The target was a BolA-like protein from the leotiomyceta fungi. Its site combined a helical face, a neighboring strand and the loops around them.

Target sequence: MWKQETFYIQKSHENADHHKPDYLNDAESAIWDKLVTAFSPTELMVQDISGGCGSMYGIEIASEKFRGAGMLKQQRMVNAVLSGEMKSWHGVQLRTRTPE

Starting minibinder, 78 residues: GEETPEEKFLRVFNILSEVLEEVVEEELGSEASEEVLNKALLYAQDEGLIFQLPDSDEELEERIKELKKKARAFLRSQ

Here is the predicted structure of the unmutated complex.
Amino acid sequence: MWKQETFYIQKSHENADHHKPDYLNDAESAIWDKLVTAFSPTELMVQDISGGCGSMYGIEIASEKFRGAGMLKQQRMVNAVLSGEMKSWHGVQLRTRTPE
Amino acid sequence: GEETPEEKFLRVFNILSEVLEEVVEEELGSEASEEVLNKALLYAQDEGLIFQLPDSDEELEERIKELKKKARAFLRSQ
């Protein structure tokens, strides 16, 4: 099938310019806002993947601002923006891409 | 000055990502490509090898060894 939606959690990539999900907790919302401000992404997903502990986040982001940069540079750009949120983090699962 | 948590995360990420780039170059040489590096990066992420902070410098050294071992096996299976 097309889209192999994950079987674990219903995740959606939202057009961040127009619609912020209402299911985000406070920490996820803060991360969402920082990423929207920095990258104006066309697709964005933010989720605490540490079972609610706030120590690990999954992030998928697509932005035109990534065009021309390799994946590692894109990831460095995102990590730099998230710096203020990393005080208690143990890690991140990060997927970056340029929109098609 | 003192290293902030975000500076530490970025430093560790840079160390591990550079190790991964070196492994790709060692295994593939002139045939290394951005596509292969991206696959290796995604593999390393999925294995918890590159975006998670080790608890100590000793664990960082162990992480470097583990990353090299798994990345080489991954690349050879491609």
């Amino acid at each position: 099938m097309w889209k192999q939606e994950t079987f674990y959690i219903q995740k959606s990539h939202e057009n961040a310019d127009h619609h912020k999900p209402d299911y985000l907790n406070d920490a996820e919302s803060a991360i969402w806002d920082k990423l929207v401000t920095a990258f104006s992404p066309t697709e964005l997903m933010v989720q605490d993947i540490s079972g609610g502990c706030g120590s690990m986040y999954g992030i998928e982001i697509a932005s035109e601002k990534f065009r021309g940069a390799g994946m590692l540079k894109q990831q460095r750009m995102v990590n730099a923006v998230l710096s203020g949120e990393m005080k208690s983090w143990h890690g991140v699962q990060l997927r970056t891409r340029t929109p098609e | 000055g003192e290293e902030t948590p975000e500076e530490k995360f970025l430093r560790v990420f840079n160390i591990l990502s550079e190790v991964l780039e070196e492994v790709v170059e060692e295994e593939l040489g002139s045939e290394a490509s951005e596509e292969v590096l991206n696959k290796a990066l995604l593999y390393a992420q999925d294995e918890g090898l590159i975006f998670q902070l080790p608890d100590s410098d000793e664990e960082l050294e162990e992480r470097i060894k583990e990353l090299k071992k798994k990345a080489r096996a991954f690349l050879r299976s491609q």

Two binder helices and a loop lay across the target's helix, including M71, L72, Q75 and N79, and its strand, G91 to R95. All structures and effects here came from a model's predictions, not from measurements. Each design was made from the template, the best sequence up to that point. Below, binder residues go by position, and names such as M71 belong to the target.

The first design changed D to E at position 46, in the second helix, where aspartate formed a salt bridge with R95. The substitution was predicted to be neutral and was not kept. The longer glutamate traded that bridge for a backbone hydrogen bond with K3, which may have offset the loss.

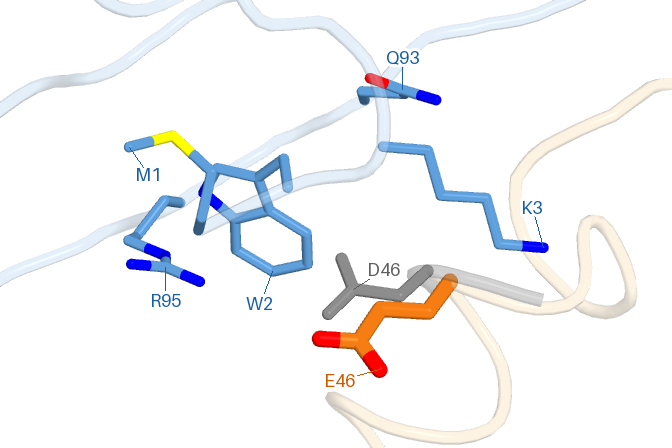
D to E at position 46 near K3 and R95, with the old side chain gray, the new one orange and target residues blue. Throughout, dashed lines are the polar contacts of just the one model drawn; the description keeps to bonds found in a majority of the models.

Next came F to H at position 9, E to L at position 34 and L to M at position 53. The phenylalanine had rested against N79, M86 and V92, the glutamate touched G70, and the leucine's backbone bonded to that of H90. This design ranked worse. The model could not place it reliably, leaving the cause unresolved.

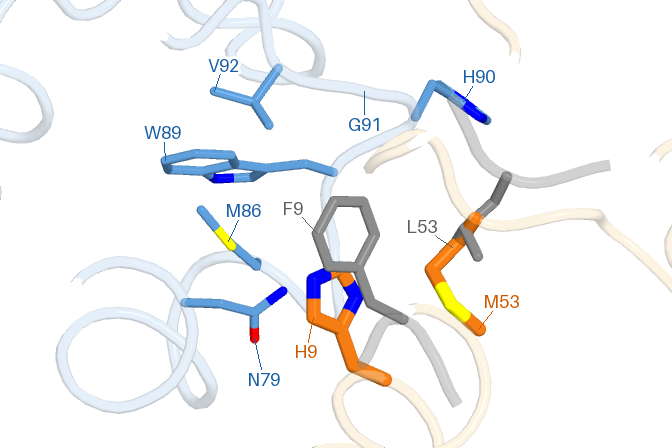
F to H at position 9 and L to M at position 53, with M86, H90 and V92.

Q to K at position 45 replaced a second-helix glutamine that hydrogen-bonded to the backbone of L94. By the model, binding became far less likely. No dependable pose emerged, but lysine cannot accept a hydrogen bond as an amide can, and its charge may have been unwelcome beside R95.

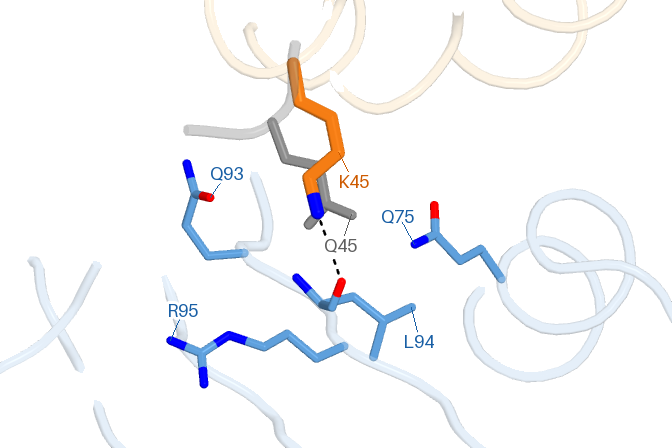
Q to K at position 45, with L94 and R95.

Another design combined E to P at position 6, L to A at position 42 and Q to N at position 52. The original residues touched S83, the pair M71 and R95, and M56, respectively. Together the substitutions were predicted to be deleterious, and the pose was uncertain. Proline may have strained the first helix, or alanine may have covered too little of M71.

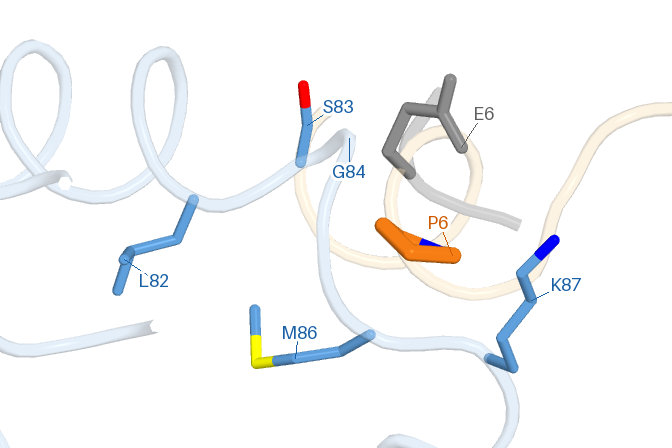
E to P at position 6, with S83, G84 and M86.

F to L at position 13 altered a first-helix residue that leaned on L72. The design ranked far better and became the template. Leucine settled against N79, while position 10 gained contact with A80 and position 45 hydrogen-bonded to Q75. Phenylalanine's nonpolar ring may have fitted poorly beside this partly polar stretch of helix.

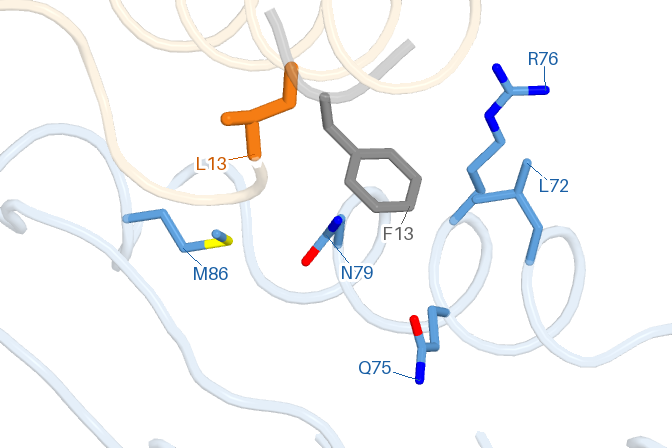
F to L at position 13, with L72, Q75 and N79.

That template received L to I at position 41, F to V at position 51 and Q to F at position 52. The leucine had contacted M71, L72 and Q75, the loop phenylalanine Q75, V92 and L94, and the glutamine M56. The result ranked worse. Position 52 still met M56, and valine kept a backbone bond to V92 and touched Q93, but both isoleucine and valine missed Q75. Losing the ring's packing probably outweighed new hydrogen bonds elsewhere to R76 and R95, though no substitution was isolated.

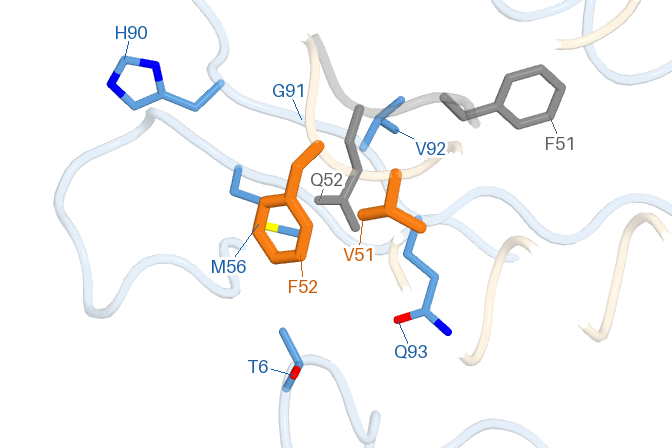
F to V at position 51 and Q to F at position 52 near M56 and V92, with the old binder laid onto the new pose.

L to F at position 41 changed only the second-helix leucine facing M71, L72 and Q75. It was predicted to be strongly deleterious. With no trustworthy pose, the reason is a guess: a rigid ring may not fit a space that suited leucine.

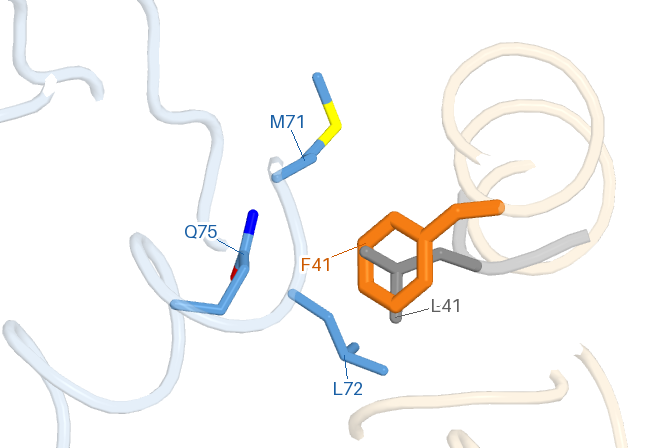
L to F at position 41, with M71, L72 and Q75.

In the first helix, L to Q at position 10 replaced a side chain lying against N79, A80 and S83. The model judged this design less likely to bind. Glutamine hydrogen-bonded to the backbone of N79, apparently a poor exchange for leucine's nonpolar packing.

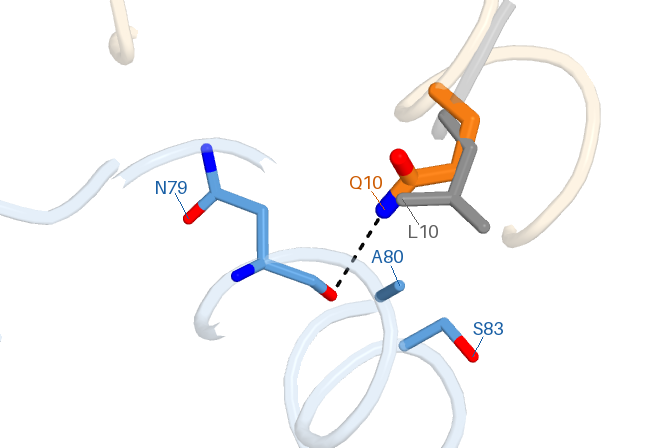
L to Q at position 10, with N79, A80 and S83.

E to R at position 6, N to P at position 14 and L to A at position 42 came together. The glutamate had touched S83 and G84, the asparagine grazed R76, and the leucine covered M71 and R95. This design ranked far worse and had no reliable placement. Proline in mid-helix, where it removes a backbone hydrogen bond, was one plausible cause.

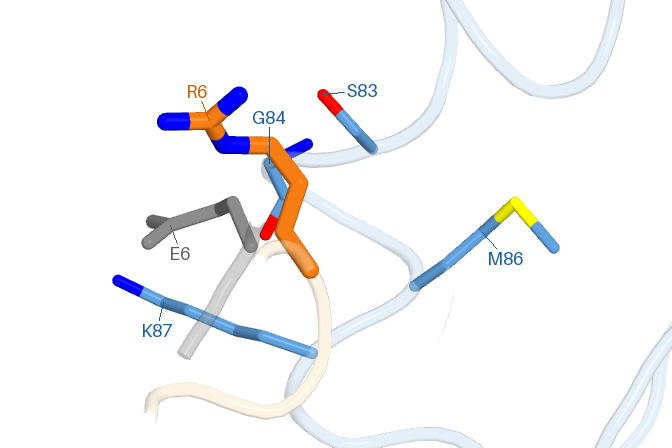
E to R at position 6 near S83 and G84, with the variant laid onto the template's pose.

The next design carried F to Q at position 9, L to Q at position 10 and L to Q at position 42. These residues had met M86, the patch from N79 to S83, and M71 and R95, respectively. Predicted binding was far less likely. The pose was unresolved, perhaps because so much hydrophobic surface had turned polar.

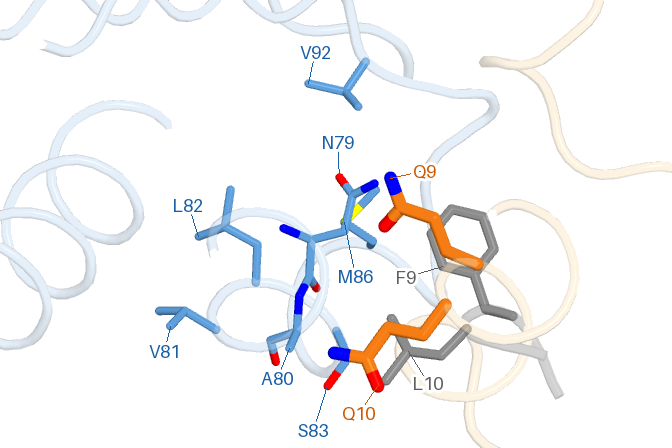
F to Q at position 9 and L to Q at position 10 near N79 and M86, laid onto the template's pose.

D to S at position 46 revisited the salt-bridge partner of R95. This was predicted to be deleterious. Serine found no stable partner, and despite new contacts with K87 and H90 elsewhere, position 51 lost its backbone bond to V92. Since glutamate had been tolerated, negative charge may have mattered more than the exact bridge.

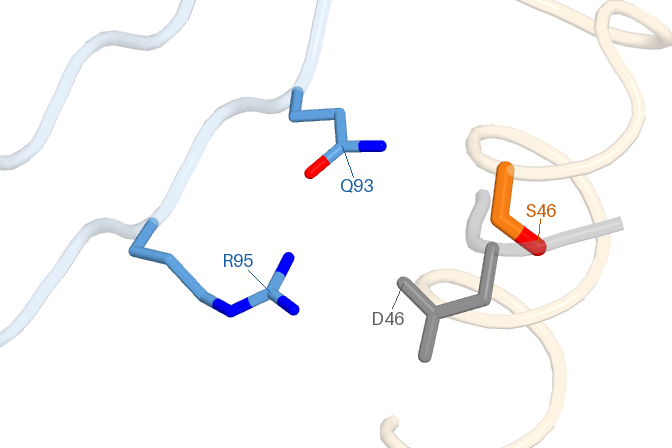
D to S at position 46, with Q93 and R95.

E to P at position 2 and L to Q at position 37, both without lasting target contacts, accompanied Q to K at position 52, which had touched M56. The design ranked about the same, and the template stayed. Lysine moved to H90, and gains elsewhere at K87 and Q93 may have balanced position 51's lost bond to V92 and packing against L94.

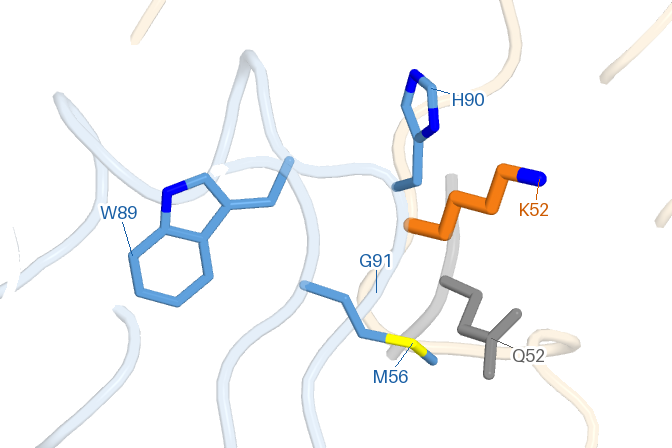
Q to K at position 52, with M56 and H90.

Then came F to Y at position 9, L to S at position 42 and Q to E at position 52. Their earlier partners were M86, the pair M71 and R95, and M56. The combination ranked far worse, with no credible pose to explain why. Every design that replaced leucine 42 of the binder had fared badly, though always alongside other substitutions.

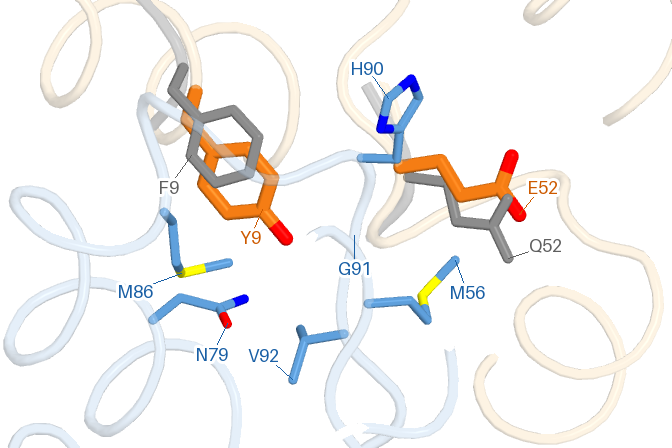
F to Y at position 9 and Q to E at position 52 near M86 and M56, laid onto the template's pose.

P to N at position 5 was joined by L to Y at position 13 and Q to T at position 52. The proline had no persistent contact, the leucine touched N79, and the glutamine touched M56. The set was predicted to be strongly beneficial and became the template. Asparagine hydrogen-bonded to the backbones of M86, K87 and W89, tyrosine bonded to Q75, and threonine only brushed H90 and G91. Position 6 also gained bonds to S83, G84 and M86, while position 45 lost its bond to Q75. The gain plausibly came from gripping the target's loop and from a hydroxyl that phenylalanine had lacked at position 13, but the contributions could not be separated.

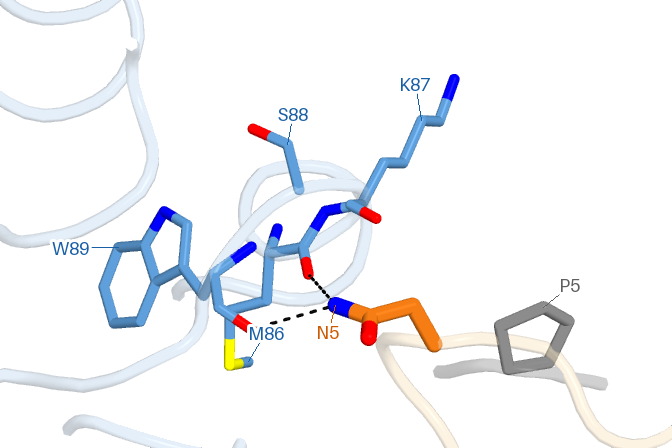
P to N at position 5 near M86, K87 and W89, with the old binder laid onto the new pose.

S to E at position 17, N to W at position 38 and L to S at position 41 followed. The serine had skimmed L72 and R76, the asparagine bonded to the backbone of M71, and the leucine lay against M71 and L72. The model found binding far less likely and settled on no pose. The fit around M71 may have suffered from added bulk, lost packing or both.

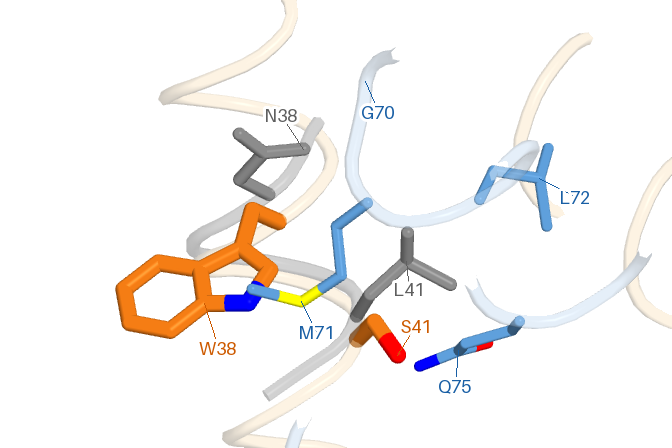
N to W at position 38 and L to S at position 41 near M71 and L72, laid onto the template's pose.

Another design brought together L to Q at position 10, L to F at position 41 and F to S at position 51. Position 10 had touched N79 and M86, position 41 M71 and L72, and position 51 Q75, N79, V92 and L94. It ranked far worse. Glutamine met N79 and A80, and the new phenylalanine reached M71, L72 and Q75, but serine kept only the backbone bond to V92. Position 5 also lost its bonds to M86 and W89. The missing ring probably contributed, although the other two substitutions had each ranked worse alone.

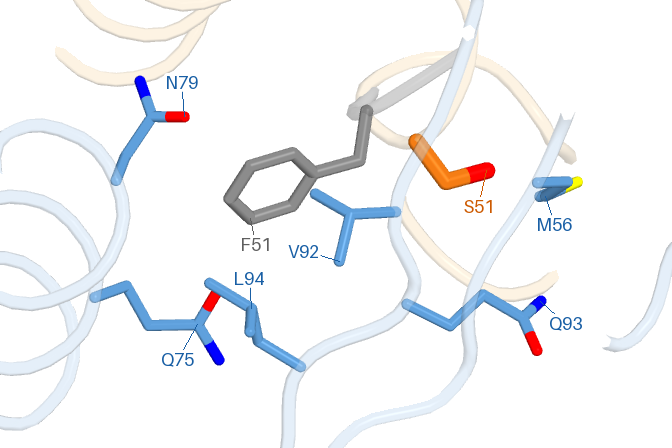
F to S at position 51, with Q75, V92 and L94.

N to P at position 5 and T to Q at position 52 restored starting residues, alongside F to M at position 9. The asparagine had bonded to the target's loop, the threonine grazed H90 and G91, and the phenylalanine nestled against M86 and W89 through V92. The effect was predicted to be strongly deleterious. No pose was dependable, but proline cannot donate asparagine's hydrogen bonds, and methionine may have filled the ring's place poorly.

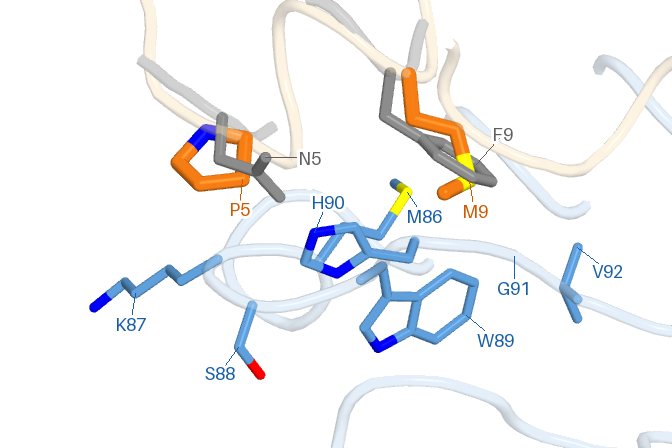
F to M at position 9 and N to P at position 5 near M86, K87 and W89, laid onto the template's pose.

The best design overall carried P to N at position 5, F to Y at position 13 (by way of leucine) and Q to T at position 52. It ranked far better than the start, with a confidently predicted interface.

Final sequence: GEETNEEKFLRVYNILSEVLEEVVEEELGSEASEEVLNKALLYAQDEGLIFTLPDSDEELEERIKELKKKARAFLRSQ

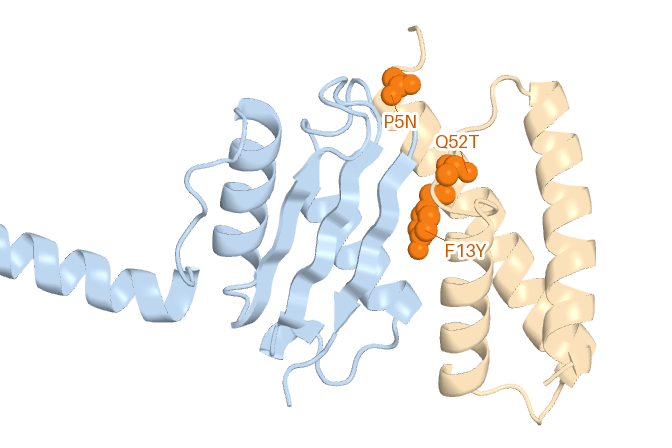
The final complex, with the target pale blue, the binder pale orange and side chains that differ from the start as orange spheres.

Against this target, the predictions favored a hydrophobic center with polar partners around it. The center used phenylalanine at positions 9 and 51, against M86, V92 and L94, and leucine at positions 10, 41 and 42, along the target's helix. Around it, asparagine at position 5 and glutamate at position 6 bonded to the target's loop, and tyrosine at position 13 reached Q75. Amides at positions 38 and 45 met the backbones of M71 and L94, and an acid at position 46 faced R95. Support was most direct at positions 10, 13, 41, 45 and 46, which were changed singly, while position 52 appeared more permissive. The predictions argued against lysine at position 45, phenylalanine at position 41, serine at position 46, small or polar residues in the center and, less certainly, new prolines in the first helix.